The starting design was a 118-residue nanobody set against a haloacid dehalogenase-like hydrolase from the Terrabacteria group, possibly just one domain of that protein.

Target sequence: MKKYILFDHDGVLVDTEFWYYKAGERALADIGFTLDKDQYLRDMTQSLGTWSQARAAGIDEQTISKQREVRNVYYQEYLRTEAIEIEGVVEALAELSKYVRMPS

Starting nanobody: QVQLQESGGGLVQAGGSLRLSCAASGYSLRLYAMGWYRQAPGKEREFVAAIWRGGDIVYADSVKGRFTISRDNAKNTVYLQMNSLKPEDTAVYYCAALELPAEEWKYWGQGTQVTVSS

Predicted starting complex, target first:
């Protein structure tokens, strides 16, 4: 079972981009909106954030504000319960740990 | 504290090529989405290309097919290969890193000048 997390800044190795996206996807699904990943990536390059698609579809700012709080809850849940491993990275780090002590 | 440093800019004739590099210190680039932005005199900074941790890539329409973003995690460096350069590509080019959950391109380099002469 996952017993510790390798930290990438002060020792936490977590796929935060993936779970941040999944939290937003879930929060939007709660209100019937399907988040398009390709557009999400483009929106992020413009600092438009997770909610621009919903806003363009006419979802009001009060609903968006509520779902932003819900997304934050989902994100913290994922970080506490799911996000212990980056695919392939843990296997690579395990191989490397035979030769090198990880920093932090 | 994240520090980003661009290099590889210069003067080049239209149709030519340049390769920009962005080296980081103070954190590992492999854990963040990285992007290139540019700013011409008197204009707002505009998006050029971004590469996500999982390998997804986004390009601005104006550079698609001519520019290629890549990263080398072992060298802690992100690259922008710029081919078929046009005078309209003249700008200061900045490397940036996305911070989550803020949804903000928070860390920026000092920029490198690219000048494309006609």
């Amino acid at each position: 079972m996952k017993k510790y997390i390798l930290f990438d800044h002060d020792g936490v190795l977590v796929d935060t981009e993936f779970w941040y996206y999944k939290a937003g996807e879930r929060a939007l699904a709660d209100i019937g909106f399907t988040l398009d990943k390709d557009q999400y990536l483009r929106d992020m390059t413009q600092s438009l954030g997770t909610w621009s698609q919903a806003r363009a579809a006419g979802i009001d700012e009060q609903t968006i504000s509520k779902q932003r709080e819900v997304r934050n809850v989902y994100y913290q849940e994922y970080l506490r319960t799911e996000a212990i491993e980056i695919e392939g990275v843990v296997e690579a780090l395990a191989e490397l740990s035979k030769y090198v002590r990880m920093p932090s | 504290q994240v520090q980003l440093q661009e290099s590889g800019g210069g003067l080049v004739q239209a149709g030519g090529s340049l390769r920009l590099s962005c080296a980081a210190s103070g954190y590992s680039l492999r854990l963040y989405a990285m992007g290139w932005y540019r700013q011409a005199p008197g204009k707002e900074r505009e998006f050029v290309a971004a590469i996500w941790r999982g390998g997804d890539i986004v390009y601005a329409d104006s550079v698609k097919g001519r520019f290629t973003i890549s990263r080398d995690n072992a060298k802690n460096t992100v690259y922008l290969q710029m081919n078929s350069l046009k005078p309209e590509d003249t700008a200061v080019y900045y490397c940036a890193a996305l911070e989550l959950p803020a949804e903000e391109w928070k860390y920026w380099g000092q920029g490198t000048q690219v000048t494309v002469s006609s």

All structures here were modelled, and every effect on binding is a prediction drawn from them, not a measurement. Numbering runs sequentially along each chain and follows no antibody scheme.

The nanobody sat on a largely helical surface. From CDR2, Trp52 lay against target Glu17, Leu41 and Met44, while Arg53 and Asp56 formed salt bridges with target Asp15 and Lys37, respectively. From CDR3, Leu100, Pro101 and Glu103 gathered around target Tyr20. Binder Tyr37, Phe47, Val58 and Trp105 surrounded target Thr45. This design was the first incumbent, the best so far, and each variant was made from whichever design then held that place.

## Variant 1: Leu31Phe

Leu31Phe enlarged a CDR1 side chain that rested on target Leu13. For this binder, the mutation was predicted to be about neutral, and the incumbent stayed. The phenylalanine leaned on target Val12 instead, apparently trading one hydrophobic contact for another of similar worth.

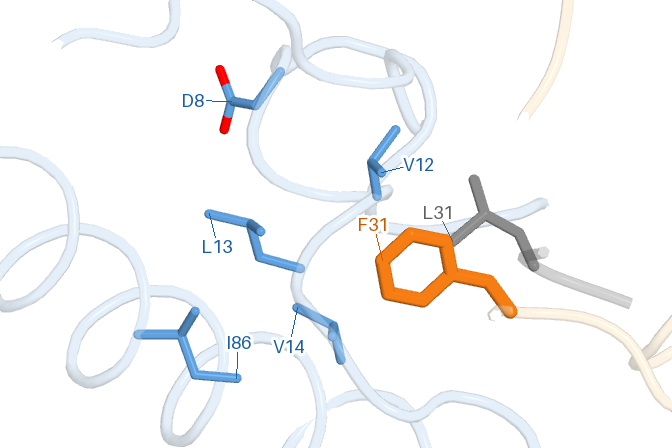
Leu31Phe, with the old side chain in gray, the new one in orange, and target residues including Val12 and Leu13 in blue. These views use one predicted model apiece and draw its polar contacts as dashes; the text goes by what most predictions agree on, which may be fewer bonds.

## Variant 2: Glu103Tyr

Glu103Tyr replaced a CDR3 glutamate that hydrogen-bonded to target Tyr20 and Thr50, paired with Arg71, and lay against Met44 and Gly49. With tyrosine in place, the target was predicted to be engaged far worse than by the incumbent. The variant could not be placed reliably, so its contacts are unknown. A bulky neutral ring probably could not stand in for a carboxylate serving several polar partners.

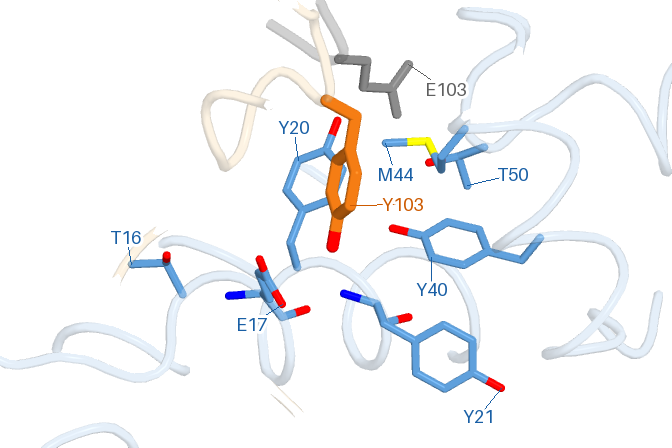
Glu103Tyr laid onto the earlier design's pose, near target Tyr20, Met44 and Thr50.

## Variant 3: Trp52Asn

Trp52Asn put a small amide where the CDR2 indole had covered target Glu17, Leu41 and Met44. This nanobody was computed to bind far more loosely and was dropped. No trustworthy arrangement of the complex emerged, but asparagine was presumably too small and polar to cover the leucine and methionine.

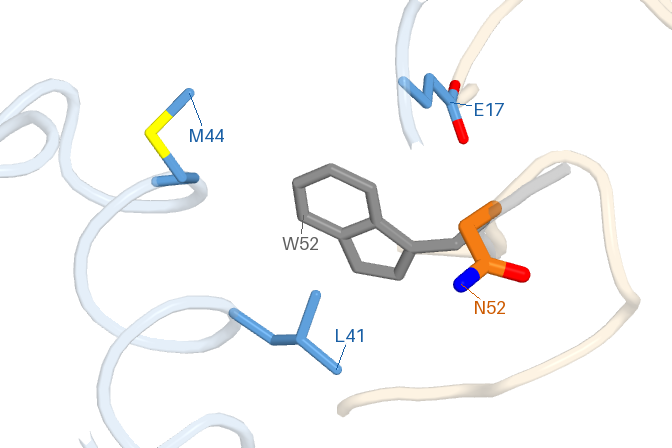
Trp52Asn superposed on the earlier pose, with target Glu17, Leu41 and Met44.

## Variant 4: Pro101Met

Pro101Met changed a CDR3 proline that met target Tyr20 through packing and a backbone hydrogen bond. Its predicted effect was to strengthen binding, and the variant became the incumbent.

The methionine touched target Tyr20 and Tyr75, and the nanobody shifted. The backbones of binder Gly54 and Trp105 gained hydrogen bonds to target Glu17 and Ser47, respectively, while binder Arg53 lost its salt bridge to Asp15. Proline restricts backbone geometry, so the benefit may have come from letting the loop resettle more than from the added side-chain contact.

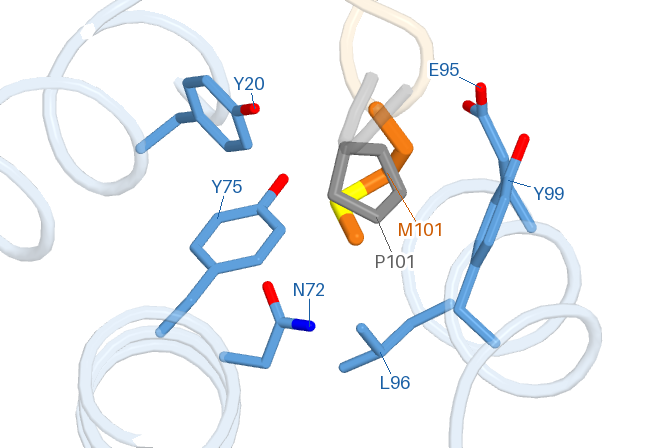
Pro101Met beside target Tyr20, Asn72 and Tyr75.

## Variant 5: Arg30Ile

Arg30Ile removed the charge from a CDR1 residue with no persistent target contact. The models suggested that the binder might well bind just as before, so the incumbent was kept. Isoleucine found no lasting partner either. The pose moved and binder Leu100 picked up target Thr16, without evident benefit.

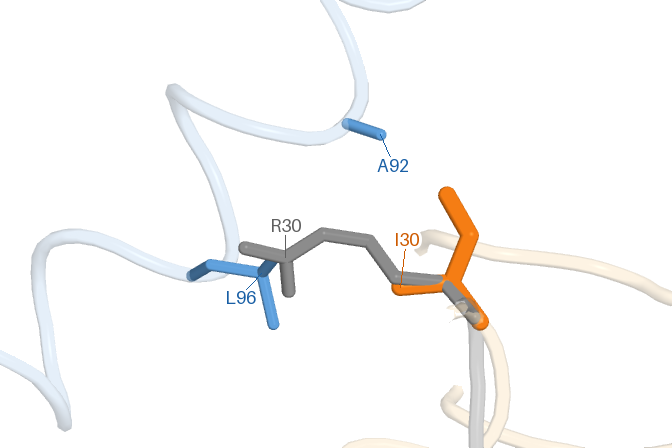
Arg30Ile with the old binder laid onto the new pose, showing target Ala92 and Leu96.

## Variant 6: Trp52Phe

Trp52Phe put a smaller aromatic ring in place of the indole on target Glu17, Leu41 and Met44. For this binder, the mutation was predicted to help binding, and it joined Pro101Met in the incumbent. Phenylalanine kept all three contacts and added target Thr45. The compact ring probably seated better against the helix while still offering a flat hydrophobic face.

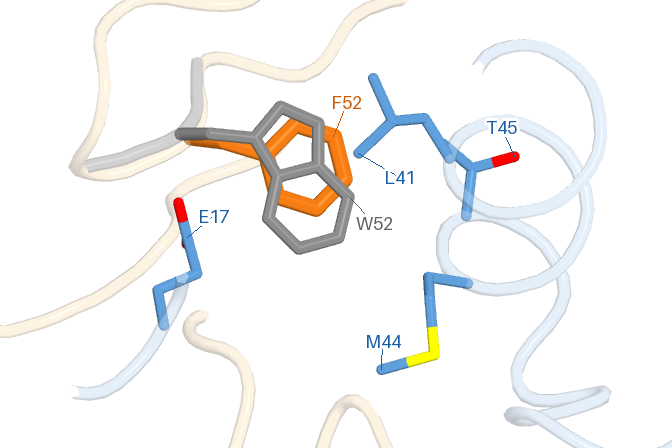
Trp52Phe among target Glu17, Leu41, Met44 and Thr45.

## Variant 7: Gly54Arg

Gly54Arg added a long cationic side chain where the CDR2 backbone hydrogen-bonded to target Glu17. With arginine in place, predicted engagement was about as good as the incumbent's, and glycine was retained. The arginine lay against target Asp15 and Phe18 and formed a salt bridge with the aspartate, but the backbone bond disappeared. Gain and loss may have cancelled.

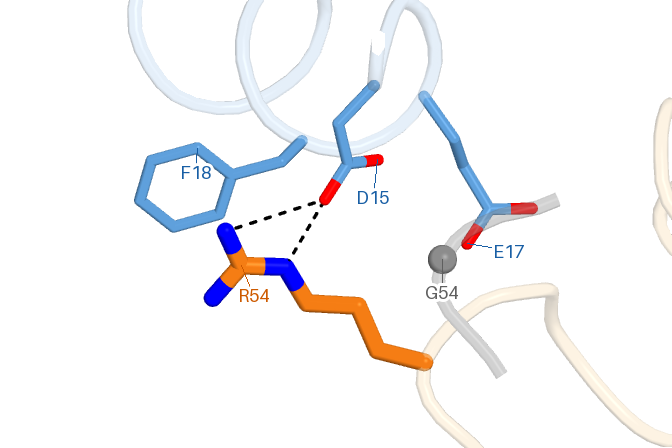
Gly54Arg with target Asp15, Glu17 and Phe18.

## Variant 8: Ala50Glu

Ala50Glu altered a CDR2 alanine that only grazed target Thr45. The resulting nanobody was expected to bind far more loosely than the incumbent, and it had no dependable pose. The alanine's slight contact need not have meant spare room: glutamate probably forced bulk and an unpaired charge among the binder residues surrounding that threonine.

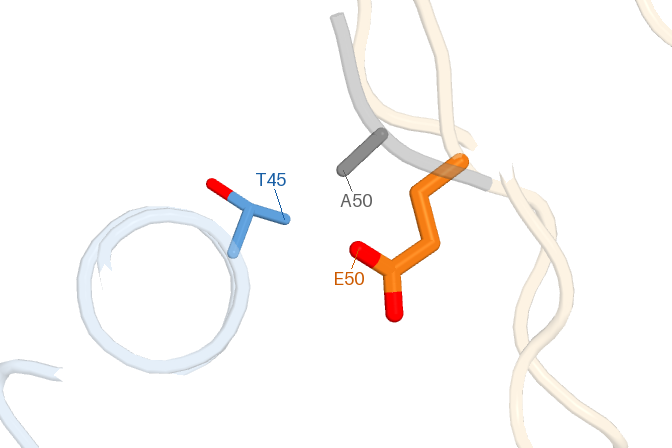
Ala50Glu next to target Thr45.

## Variant 9: Phe52Tyr

Phe52Tyr added a hydroxyl to the ring lying on target Glu17, Leu41, Met44 and Thr45. This left computed binding essentially as it was, and phenylalanine stayed. Tyrosine hydrogen-bonded to the backbone of target Leu41 and kept the packing except at Thr45. The shared aromatic ring seemed to do most of the work.

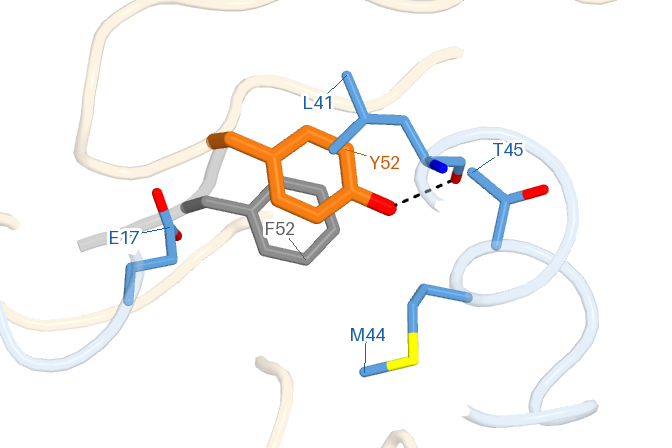
Phe52Tyr against target Glu17, Leu41, Met44 and Thr45.

## Variant 10: Leu100His

Leu100His exchanged a CDR3 leucine resting on target Thr16 and Tyr20 for a polar ring. With it, the binder was predicted to bind less avidly, so leucine remained.

Histidine kept both contacts, touched target Glu17 and hydrogen-bonded to Tyr75. In CDR2, however, Arg53 and Gly54 lost hydrogen bonds to target Thr16 and Glu17, respectively, as Arg53 paired with target Asp15. The rigid ring may have unsettled the neighbouring loop at a cost its own contacts could not repay.

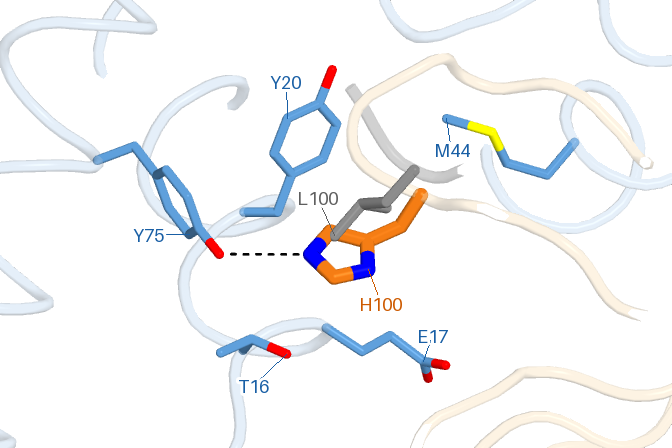
Leu100His with target Thr16, Glu17, Tyr20 and Tyr75.

## Variant 11: Trp105Leu

Trp105Leu shrank a CDR3 residue that covered target Thr45, hydrogen-bonded to the backbone of Met44, and used its own backbone to bond to Ser47. For this binder, the mutation hindered predicted binding and was not kept. Leucine only brushed target Thr45 and Ser47. New salt bridges from binder Arg30 to target Asp8 and Asp10 apparently could not make up for the indole's broad surface and hydrogen-bond donor.

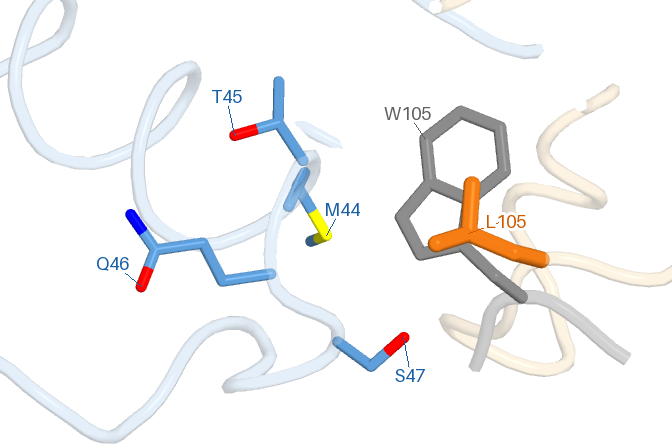
Trp105Leu alongside target Met44, Thr45, Gln46 and Ser47.

## Variant 12: Met101Ser

Met101Ser shortened the side chain that reached target Tyr20 and Tyr75. With serine in place, the target was modelled as engaged about as well as by the incumbent, which stood. Serine made only glancing contact with target Tyr20. That suggested methionine's packing mattered little, and that the earlier gain came mainly from removing proline.

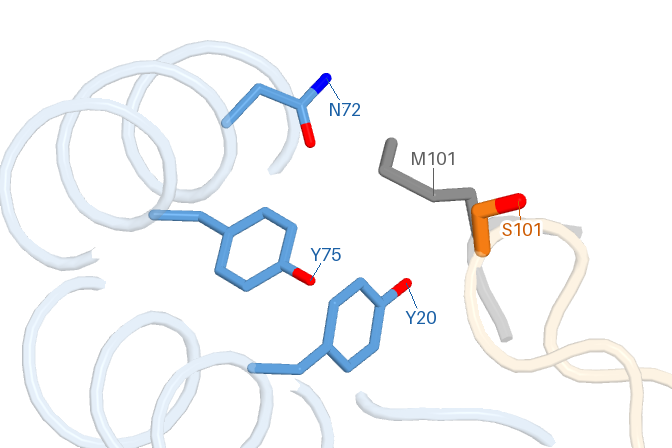
Met101Ser near target Tyr20, Asn72 and Tyr75.

## Variant 13: Glu104Asp

Glu104Asp took one methylene from a CDR3 residue that scarcely met target Ser47. This nanobody was predicted to bind more tightly and became the incumbent, retaining Pro101Met and Trp52Phe. The aspartate hydrogen-bonded to target Ser47, while the backbone of binder Trp105 gave up its bond to that serine. The shorter, less flexible side chain probably presented the same charge in a better position.

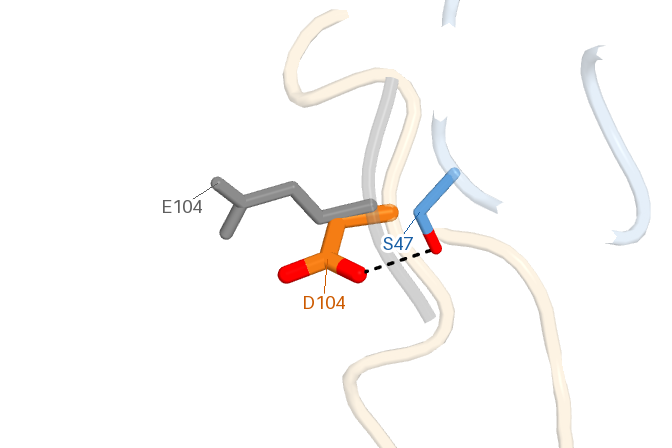
Glu104Asp beside target Ser47.

## Variant 14: Glu103Leu

Glu103Leu put a hydrocarbon in place of the carboxylate that linked target Tyr20, Thr50 and Arg71. Its computed effect was to weaken binding greatly, and it was discarded. Leucine lay against target Met44, Ser47 and Gly49 and made a backbone hydrogen bond to Ser47, but the glutamate's polar network was gone. Together with the tyrosine result, this argued that the site needed the carboxylate itself.

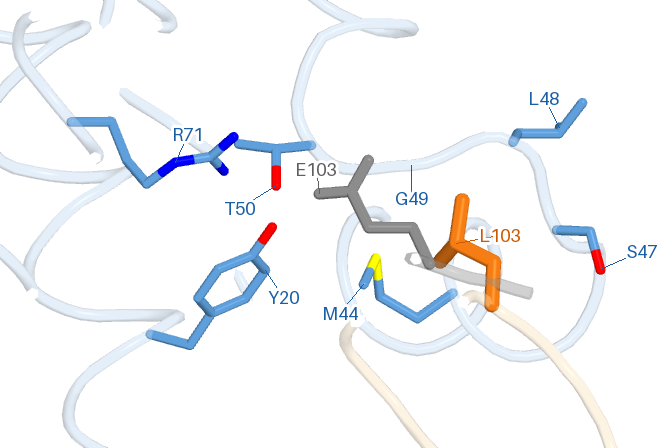
Glu103Leu amid target Tyr20, Met44, Ser47, Gly49, Thr50 and Arg71.

## Variant 15: Leu100Tyr

Leu100Tyr introduced a large ring where leucine now touched target Thr16, Glu17 and Tyr20. With this mutation, the binder was expected to bind less avidly, and the incumbent held. Tyrosine hydrogen-bonded to target Glu17 and, through its backbone, to Tyr20, but left Thr16. Binder Arg53 again turned to target Asp15, losing hydrogen bonds to Val14 and Thr16. As with histidine, a ring here seemed to disturb CDR2.

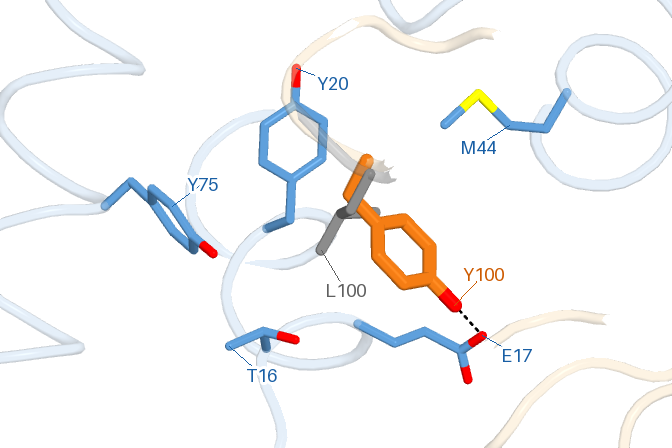
Leu100Tyr with target Thr16, Glu17 and Tyr20.

## Variant 16: Asp56Leu

Asp56Leu neutralized the CDR2 residue that paired with target Lys37 and rested on Leu41. For this binder, the change was predicted to hinder binding, so aspartate stayed. Leucine hardly reached either partner, and binder Gly54 lost its bond to target Glu17. The likely cost was a salt bridge surrendered with no hydrophobic packing in return.

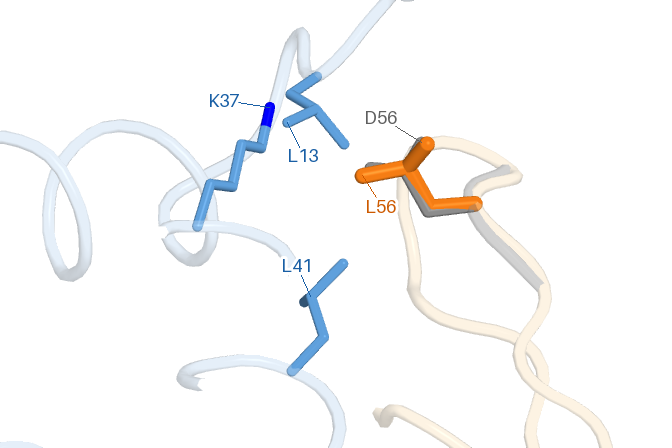
Asp56Leu with the old binder laid onto the new pose, showing target Leu13, Lys37 and Leu41.

## Variant 17: Phe52Leu

Phe52Leu swapped the ring on target Glu17, Leu41, Met44 and Thr45 for a branched aliphatic group. With leucine in place, predicted engagement was far worse than the incumbent's. Leucine merely skimmed target Glu17 and Leu41, and binder Asp56 and Leu98 lost their packing against target Leu41 and Met44, respectively. Hydrophobicity alone seemed insufficient without an aromatic ring's reach and flatness.

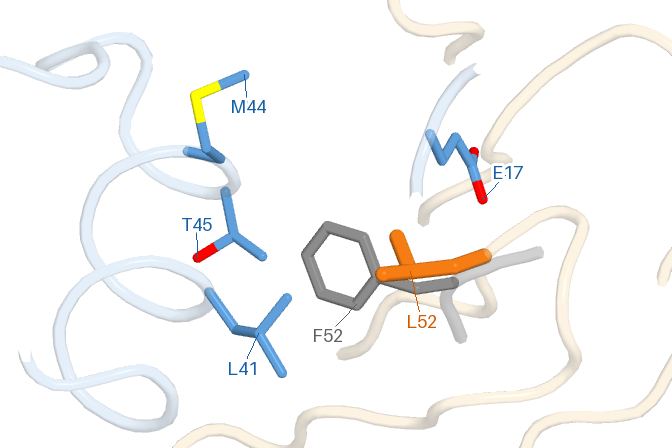
Phe52Leu facing target Glu17, Leu41, Met44 and Thr45.

## Variant 18: Met101Gln

Met101Gln made the side chain on target Tyr20 and Tyr75 polar at similar length. This nanobody was computed to bind much like the incumbent and did not replace it. Glutamine lay against both tyrosines, suggesting that methionine's sulfur offered nothing special.

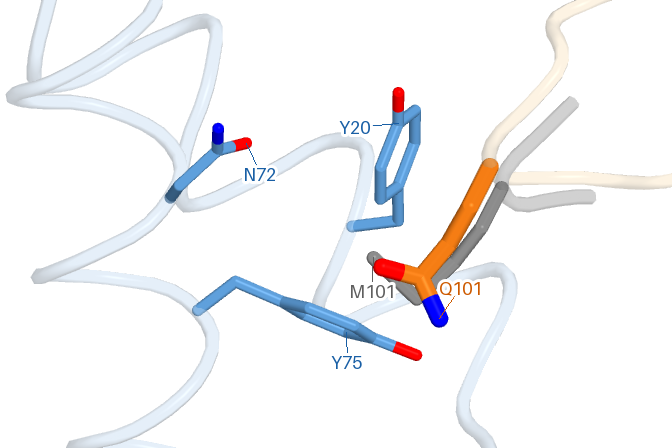
Met101Gln by target Tyr20, Asn72 and Tyr75.

## Variant 19: Met101Arg

Met101Arg brought a positive charge to the same contact with target Tyr20 and Tyr75. It left predicted binding about where it was, and methionine was kept. Arginine also rested on both rings without forming a salt bridge, consistent with a position that tolerated varied chemistry.

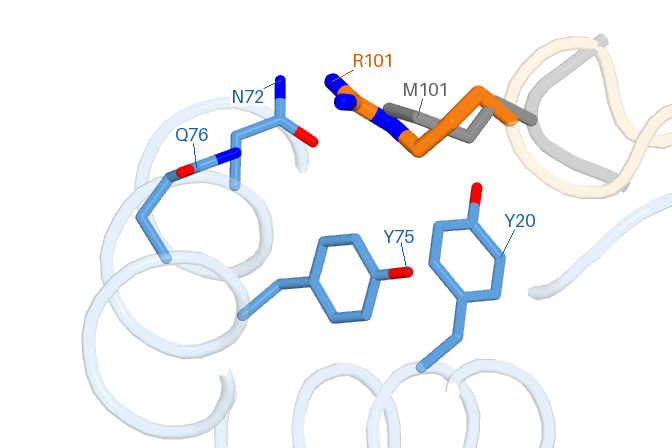
Met101Arg with target Tyr20, Asn72, Tyr75 and Gln76.

## The resulting design and what the target favors

The best design carried Trp52Phe, Pro101Met and Glu104Asp. It was predicted to bind far better than the starting nanobody, with a confidently modelled interface.

Final nanobody: QVQLQESGGGLVQAGGSLRLSCAASGYSLRLYAMGWYRQAPGKEREFVAAIFRGGDIVYADSVKGRFTISRDNAKNTVYLQMNSLKPEDTAVYYCAALELMAEDWKYWGQGTQVTVSS

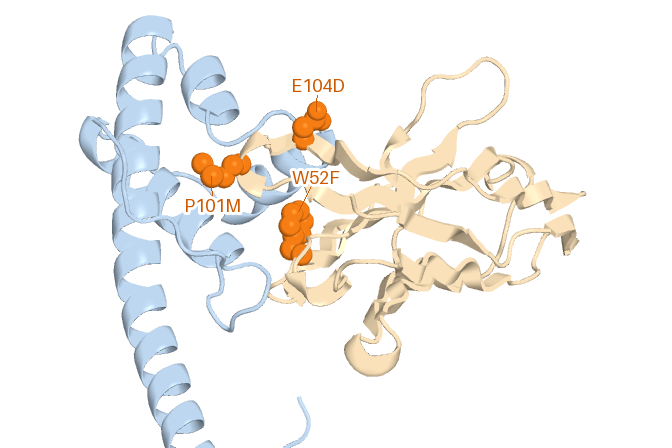
The whole final complex, with the target in pale blue, the binder in pale orange, and the side chains changed by Trp52Phe, Pro101Met and Glu104Asp as orange spheres.

The predictions favored a binder that covered target Leu41, Met44 and Thr45 with aromatic side chains. At binder position 52, phenylalanine or tyrosine served best and tryptophan less well, while at 105 tryptophan supplied both packing and a hydrogen bond. Around that patch they favored acidic binder residues with specific partners: Glu103 for target Tyr20, Thr50 and Arg71, Asp56 for target Lys37, and Asp104 for target Ser47. Binder Tyr37, Phe47, Arg53, Val58 and Leu98 also lined the interface, but were never varied.

Binder position 101 accepted methionine, serine, glutamine or arginine about equally, and the single mutations tried at 30, 31 and 54 made little predicted difference. The models argued against proline at 101, rings in place of Leu100, glutamate in place of the small Ala50, and leucine at 56 or 105. They argued especially consistently for keeping an aromatic ring at 52 and the carboxylate at 103.